Mutating a helical minibinder against MraZ

The target was MraZ, a transcriptional regulator from Coxiella burnetii. The site of interest lay mostly on its helices and nearby loops, a surface that mixed hydrophobic, polar and charged side chains.

Target sequence: MFRGLNPIAVDAKGRIAIPARYREPIESEADGILVVTIDTEERCLLIYTHPQWEQIEQKLENLPSYHPASRRIQRLLIGHATEVELDRSGRILIPPVLREYAGLGSMVMLVGQGKKFELWGKSQWETAREDWLAEELPKGDDLPPELRSLSL

The binder was a 67-residue miniprotein with two helices.

Starting sequence: DDIREFIEYLLDELENEPGLSPDEREIIIMLIRILLRMLARRNRRRRRRHRRHRHHRRRAHRRRHHQ

A model of the two together, with the target as the first chain:
């Protein structure tokens, strides 16, 4: 179960150090192997452990191939998928194509999201967070009934 | 169209497949979100008329909404 926000510097070769608290689960459950692919909803990367990625990849491969949308999803997710391995210093190399897709600069935000991570350019994460925080709240009629009694 | 048909296939799987693990459900939900976004982009640019077809669409599970 991965959680938390981690601002991380990207080194000159495009590597990031995985925070130490995540390394033991990654080593013990995935032999230090992660899979990096793209997110299609946001311009960020998704990072799975290898066993978790295998479950996703199996589901994608078993989708009905007669739907053109199925092939499009396969091209986007599987086509960008790249295995990366923790090195002795706990770093992984983010491929240049994926760094370009996500607009990664010298600072990134690694976001624990349960069984995966998201990896964002740090300024892009901060902008997105501000936008999410600035979204209008629903009107009282649109609130779930149990929330309408709150006077906030 | 094929995006809508694929969404309906995946929604049927969520509703009617009894052996889905929580992980499999999350994957199916992720796929549905991707497809809904593809559909929204296409519809927003090409088809601005909002046609409701109808009532016979009820079947199925739906969408939640959700939102």
């Amino acid at each position: 179960m991965f959680r938390g926000l981690n601002p991380i510097a990207v080194d000159a070769k495009g590597r990031i150090a995985i925070p130490a608290r995540y390394r033991e689960p990654i080593e013990s459950e995935a032999d230090g192997i992660l899979v990096v692919t793209i997110d299609t909803e946001e311009r960020c990367l998704l990072i799975y452990t290898h066993p978790q990625w295998e479950q996703i990849e199996q589901k994608l491969e078993n989708l009905p191939s007669y739907h053109p949308a199925s092939r499009r999803i396969q091209r986007l997710l599987i086509g960008h998928a790249t295995e990366v391995e923790l090195d002795r210093s706990g770093r992984i190399l983010i491929p240049p194509v994926l760094r370009e897709y996500a607009g990664l600069g010298s600072m990134v935000m690694l976001v624990g999201q349960g069984k995966k991570f998201e990896l964002w350019g740090k300024s892009q994460w901060e902008t997105a967070r501000e936008d999410w925080l600035a979204e209008e709240l629903p009107k009282g009629d649109d609130l779930p009934p149990e929330l309408r009694s709150l006077s906030l | 169209d094929d995006i809508r048909e694929f969404i309906e296939y995946l929604l049927d799987e969520l509703e009617n497949e009894p052996g889905l693990s929580p992980d499999e459900r999350e994957i199916i939900i992720m796929l549905i979100r991707i497809l809904l976004r593809m559909l929204a982009r296409r519809n927003r640019r090409r088809r601005r008329r909002h046609r409701r077809h109808r009532h016979h669409r009820r079947r199925a599970h739906r969408r939640r909404h959700h939102q």

All structures and binding outcomes described here were computed predictions, and none was measured in an experiment. Each design was made from the best design so far and compared with it. The starting binder could not be placed reliably on MraZ, so what its residues touched was unknown.

The first design carried F6W, which enlarged the aromatic ring of Phe6 in the binder's first helix. The result was predicted to be a looser binder than the starting sequence. Its placement remained uncertain, so no contact explained the loss, although tryptophan may have been too bulky for the position.

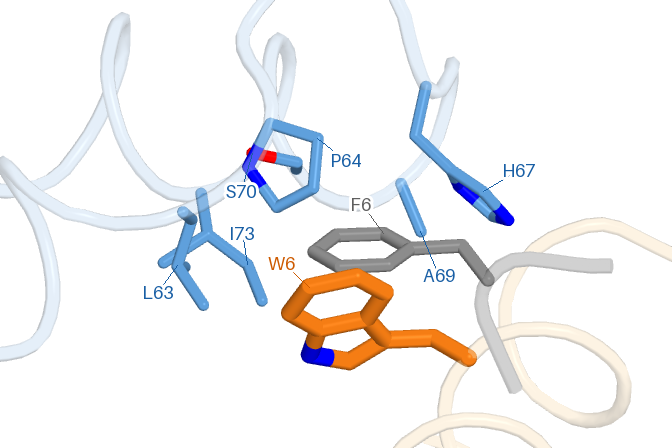
F6W, with the old side chain in gray, the new one in orange, and target residues including Leu63, His67 and Ile73 in blue. Dashes in these pictures mark polar contacts in a single prediction; the text follows the consensus of the predictions, so the two can differ.

Next came F6I, which exchanged the same ring for a smaller, branched aliphatic side chain. Predicted affinity was maintained. The binder still had no settled position, but the result suggested that an aromatic ring was not essential here. Mutations that merely tied, like this one, were not carried forward.

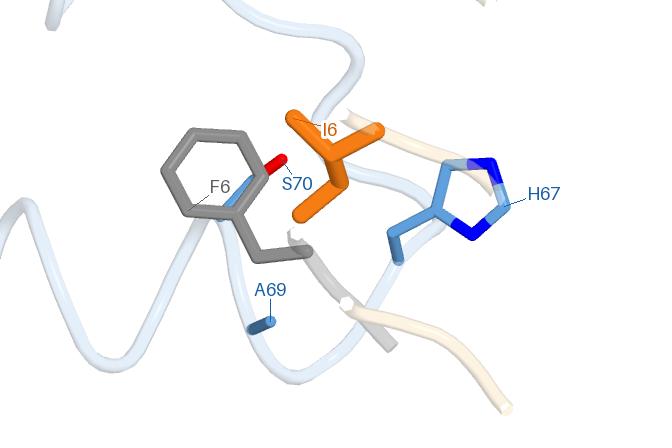
F6I near target His67, Ala69 and Ser70, with the old binder laid onto the new pose.

R41H replaced a long, positively charged arginine in the binder's second helix with a shorter, mostly neutral histidine. Following this mutation, modelled binding was essentially unaltered. No dependable interface emerged to show what either side chain did, and Arg41 stayed.

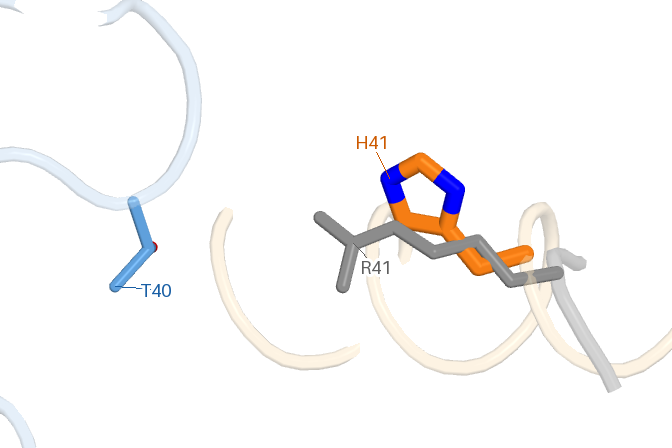
R41H beside target Thr40.

I27W put a broad indole ring in place of the compact Ile27 in the binder's second helix. With it, the binder was expected to grip the target less well. The added bulk may have been hard to accommodate, though the complex was too uncertain to identify a clash.

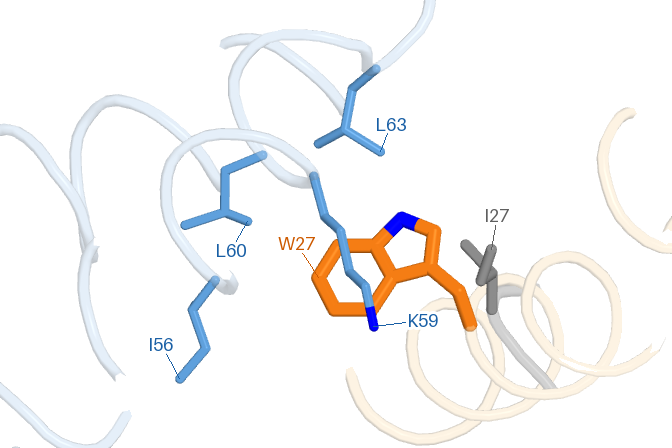
I27W near target Ile56, Lys59, Leu60 and Leu63, with the old binder superimposed on the new pose.

The next design combined D23K, I27L and L31F along the second helix, reversing a negative charge, moving a side-chain branch and adding an aromatic ring. This sequence was predicted to bind more loosely. Its contacts were unresolved, and the loss could not be assigned to any one of the three mutations.

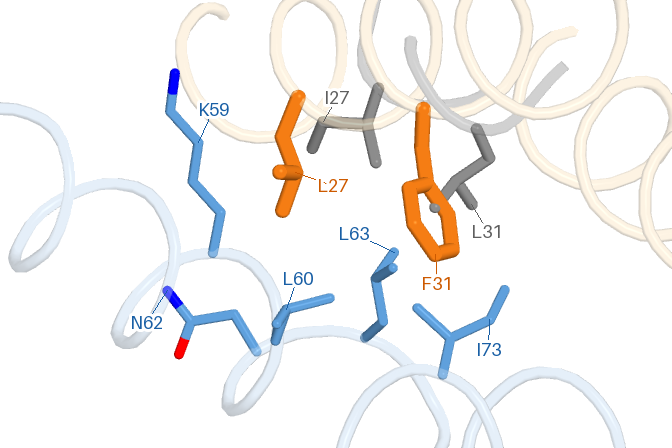
L31F and I27L near target Lys59, Leu60, Leu63 and Ile73, with the old binder laid onto the new pose.

F6N swapped the binder's hydrophobic Phe6 for a small polar amide. The resulting protein was computed to be a looser binder than the best design so far. It had no reliable placement either, but since isoleucine had been tolerated, the position plausibly needed some nonpolar surface.

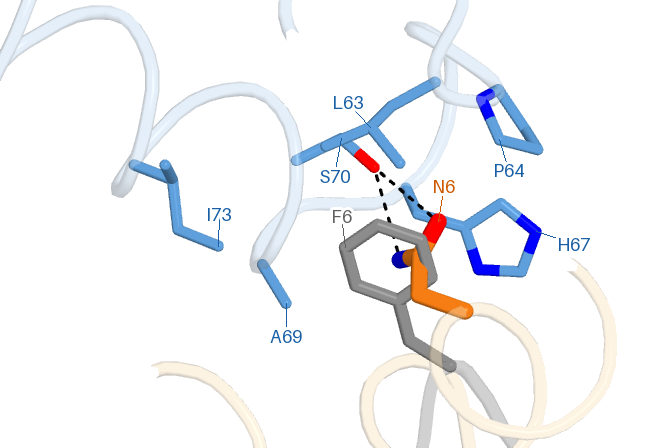
F6N among target Leu63, Pro64, His67, Ala69, Ser70 and Ile73.

L35Y turned Leu35, in the binder's second helix, into a larger aromatic residue with a hydroxyl group. Predicted affinity worsened. A rigid ring with a polar tip may have suited this hydrophobic stretch less well than leucine, although there were no trustworthy contacts to confirm it.

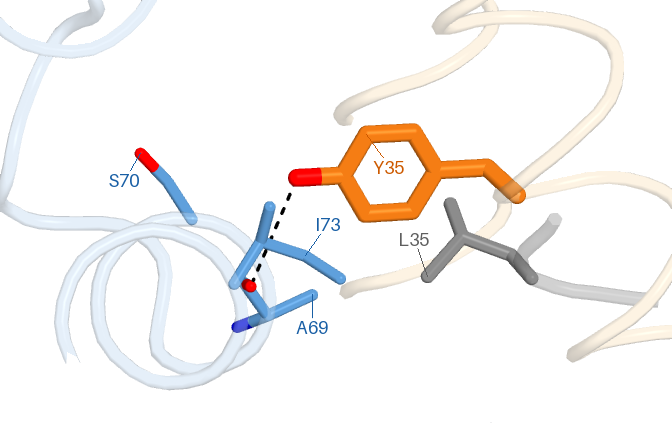
L35Y near target Ala69, Ser70 and Ile73, with the old binder overlaid on the new pose.

L31S cut the binder's Leu31 down to a small, polar serine. Following the mutation, modelled binding was reduced. The interface remained undefined, but serine offers little hydrophobic surface and favors helices less than leucine does, and either property could have mattered.

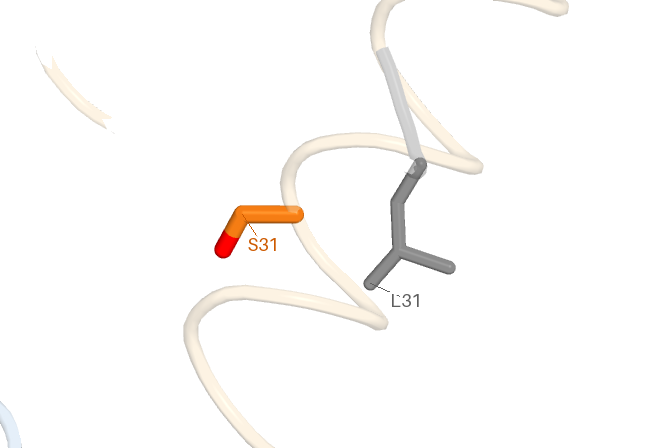
L31S, with the old binder laid onto the new pose and no target residue close enough to be drawn.

E5L, L35Y and R37K came together, removing an acid from the first helix and placing a tyrosine and a lysine in the second. With these mutations, the binder had a poorer predicted grip on the target. Its position was again unclear. L35Y had been unfavorable alone and might have accounted for the loss, but the other two could also have contributed.

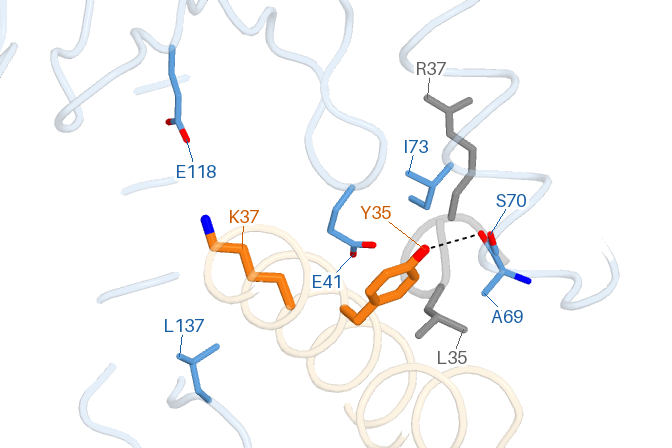
L35Y and R37K with target residues including Glu41, Ala69, Ser70 and Ile73, the old binder being laid onto the new pose.

E13R reversed the charge of Glu13 in the binder's first helix. The sequence containing it was predicted to bind more loosely. No firm contacts accounted for this, though an acid here might have complemented a positive charge on the target or on the arginine-rich binder itself.

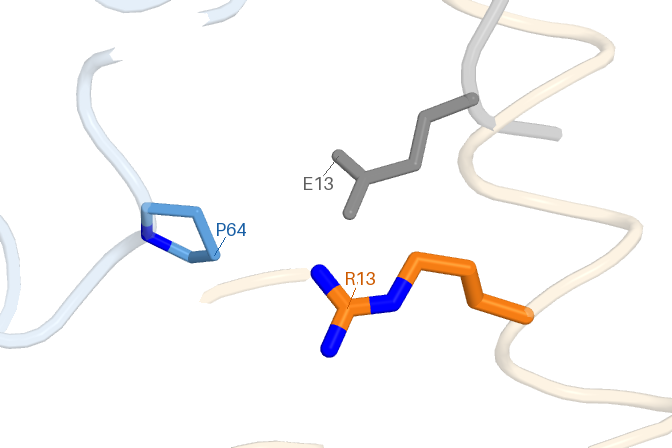
E13R near target Pro64, with the old binder superimposed on the new pose.

R37K was then made alone, keeping the positive charge of the binder's Arg37 while trading its guanidinium group for an amine. Computed binding was about as tight as for the best design so far. In this still poorly defined complex the two basic residues appeared interchangeable, which made R37K a less likely cause of the earlier triple mutant's loss.

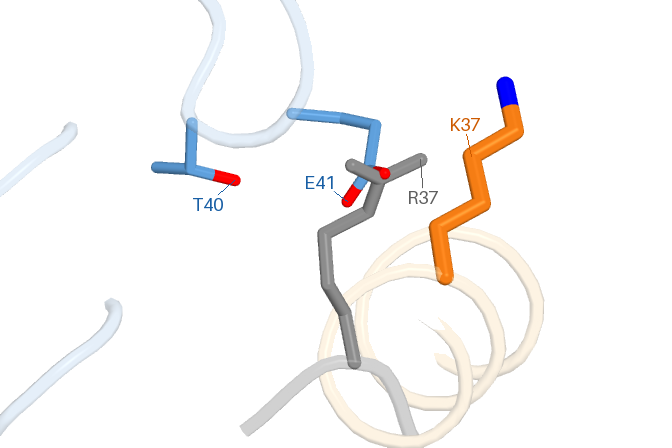
R37K beside target Thr40 and Glu41.

M38D replaced the flexible, nonpolar Met38 of the binder's second helix with a short acid. Predicted affinity fell. The structure was too uncertain to say why, but aspartate is costly to bury and poor at forming helices. The starting sequence remained the best design so far.

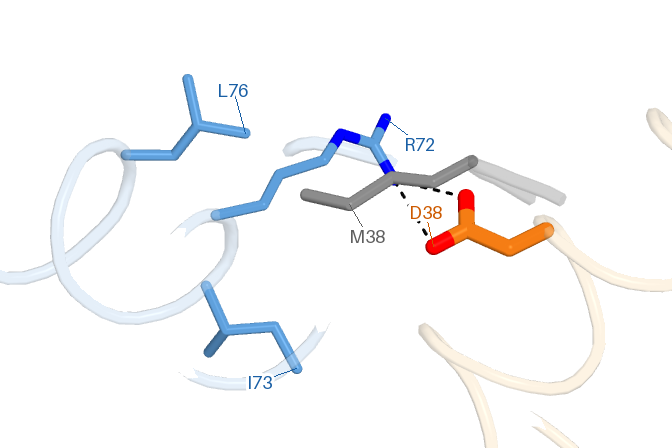
M38D near target Arg72, Ile73 and Leu76.

D23N removed the negative charge of Asp23, near the start of the binder's second helix, with almost no change in shape. Following this mutation, predicted binding was enhanced, and the design became the best so far. The binder now took up a well-defined position, with Asn23 hydrogen bonding to target Gln52, Gln55 and Lys115. An amide can both donate and accept hydrogen bonds, whereas a carboxylate only accepts them, which probably made asparagine a better partner for this polar cluster.

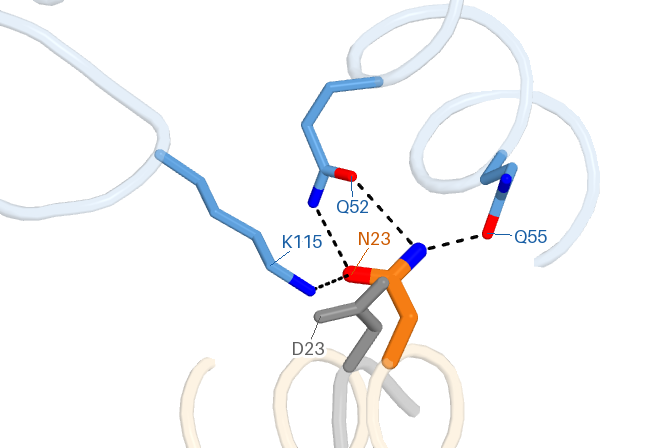
D23N with target Gln52, Gln55 and Lys115.

With D23N carried forward, Y9M changed the binder's Tyr9, a first-helix residue that rested against target Pro64. This binder was expected to grip the target about as well as before. Met9 lay against the same proline, and the binder's Leu31 picked up a contact with target Lys59. Either a ring or a flexible nonpolar chain seemed able to cover Pro64, and tyrosine was retained.

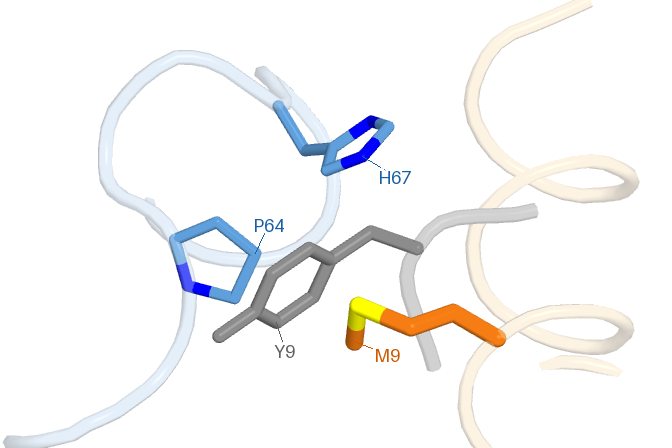
Y9M beside target Pro64 and His67.

F6Y added a hydroxyl to the binder's Phe6, whose ring sat among target Leu63, His67, Ala69 and Ser70. The sequence containing it was predicted to bind far more loosely, and it could no longer be placed reliably on the target. The hydroxyl may have crowded the site or been buried without a hydrogen-bond partner. That reading agreed with the earlier losses for bulky tryptophan and polar asparagine.

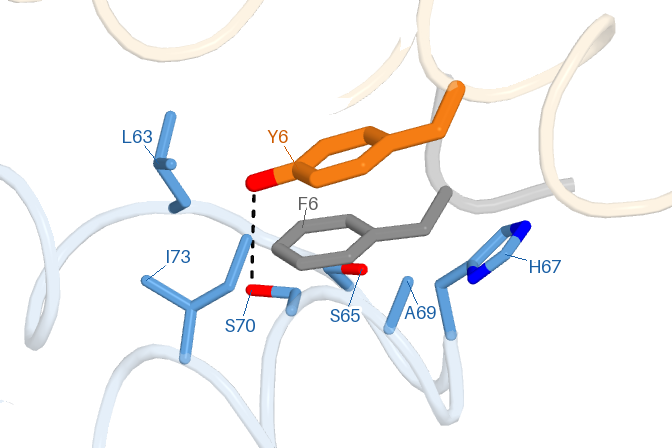
F6Y among target Leu63, Ser65, His67, Ala69, Ser70 and Ile73.

D2W, E13Y and R41H replaced three charged binder residues at once. Asp2 had touched target Pro68 and Ala69 and hydrogen bonded to the Ala69 backbone. Glu13 had formed a salt bridge with target Lys59, and Arg41 had held target Glu41 through a salt bridge and a hydrogen bond to its backbone. The result was computed to be a far looser binder than the best design so far, with no settled position. Disturbing several polar links together was a likely cause, but their shares could not be separated. R41H had been neutral alone, though only in a binder that lacked a defined interface.

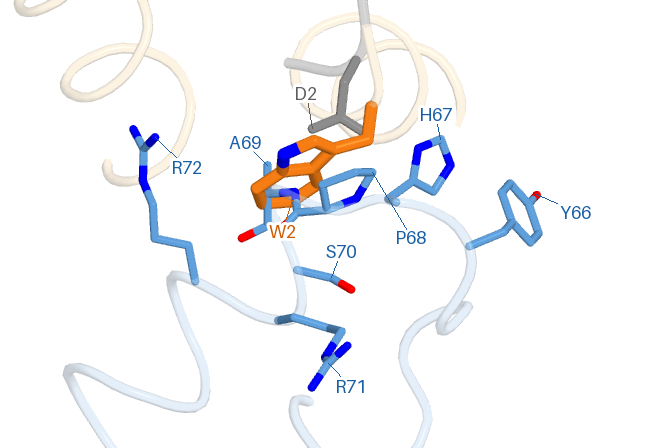
D2W near target His67, Pro68, Ala69 and their neighbors, with the variant laid onto the earlier design's pose.

D2E, R63A and H65Q altered both ends of the binder. The first lengthened the acid that met target Pro68 and Ala69, while the others replaced second-helix residues with no persistent target contact. Predicted affinity improved, and all three were carried forward. Glu2 touched Pro68 but lacked the links to Ala69, and the binder's Ala63 and Gln65 found no lasting partners. Elsewhere, binder Leu31 gained a contact with target Lys59, and binder Arg41 lost its salt bridge to target Glu41. These contacts did not clearly explain the gain, and no single mutation could be credited.

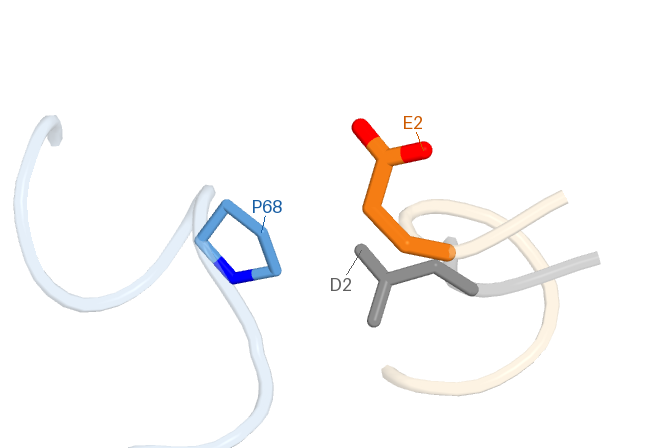
D2E beside target Pro68, with the old binder overlaid on the new pose.

F6L placed a leucine where the binder's Phe6 still met target Leu63, His67, Ala69 and Ser70. Following this mutation, modelled binding was greatly enhanced, and the design became the best so far. Leu6 kept the contacts with His67, Ala69 and Ser70 and touched Pro64 instead of Leu63. Target His67 also gained a backbone hydrogen bond from binder Glu2 and a contact with binder Glu5, while binder Leu31 shifted from target Lys59 to Leu60. The smaller side chain probably let the first helix settle more snugly. Isoleucine had only tied, perhaps because it branches closer to the backbone, although it had also been tried in a different sequence background.

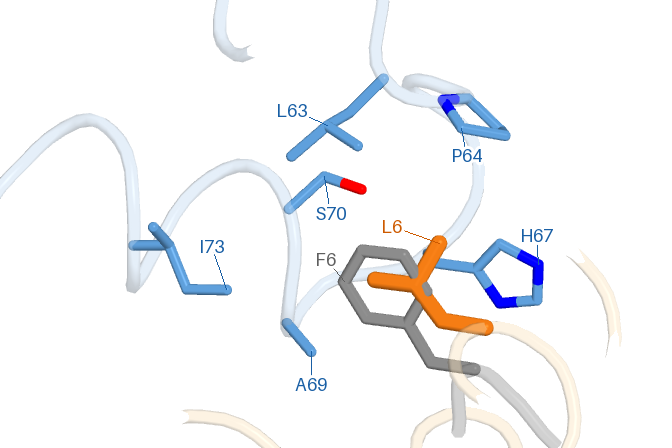
F6L among target Leu63, Pro64, His67, Ala69, Ser70 and Ile73.

L31I moved the branch point of the binder's Leu31, which leaned on target Leu60, without changing its size. With this mutation, the binder was predicted to grip the target better, and it was kept. Ile31 reached Lys59, Leu60 and Leu63 together, and binder Arg37 gained a salt bridge with target Glu41. Isoleucine's shape apparently matched the surface formed by the two leucines and the lysine's hydrocarbon stem. A need for close nonpolar packing also fitted the losses with serine and, less conclusively, with the triple mutant containing phenylalanine.

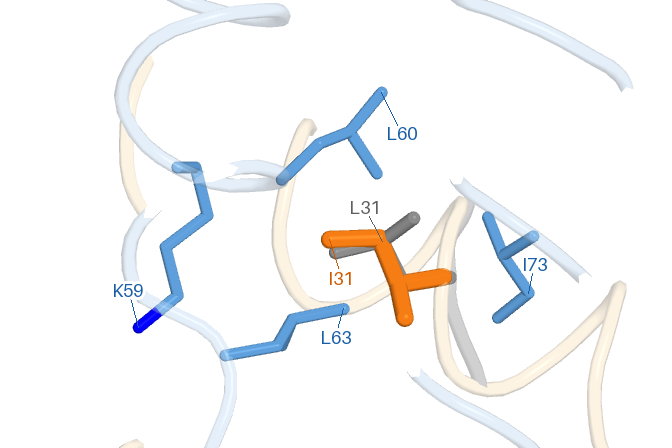
L31I with target Lys59, Leu60, Leu63 and Ile73.

That design was the best overall, carrying D2E, F6L, D23N, L31I, R63A and H65Q. It was predicted to bind far better than the starting sequence, through a confidently modelled interface.

Final sequence: DEIRELIEYLLDELENEPGLSPNEREIIIMIIRILLRMLARRNRRRRRRHRRHRHHRRRAHRARQHQ

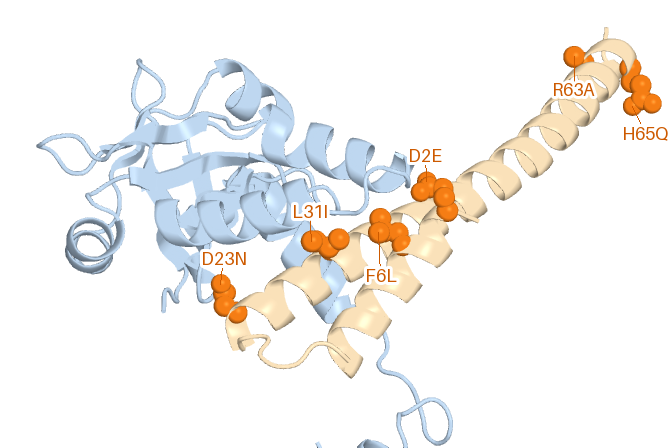
The whole final complex, with the target in pale blue, the binder in pale orange and the side chains that differ from the start as orange spheres.

Taken together, the predictions favored medium-sized aliphatic side chains at the center of the interface. Leucine did best at binder position 6, against target Pro64, His67, Ala69 and Ser70, and isoleucine at position 31, against target Lys59, Leu60 and Leu63. Around them, binder Ile27 covered target Gln55, Ile56 and Lys59, and binder Ile34, Leu35 and Met38 gathered around target Ile73. Position 9 accepted either tyrosine or methionine over target Pro64.

At the edges, the predictions favored matched polar groups, most clearly a neutral amide at binder position 23 facing target Gln52, Gln55 and Lys115. The best design also set Glu2 against target His67, Pro68 and Ala69, Glu13 against target Lys59, Arg37 against target Glu41, and Arg41 against the backbone of target Thr40, although their separate contributions were less certain. The predictions argued against tryptophan or tyrosine at binder position 6, large aromatic rings at 27 and 35, small polar or acidic residues at 6, 31 and 38, and a positive charge at 13.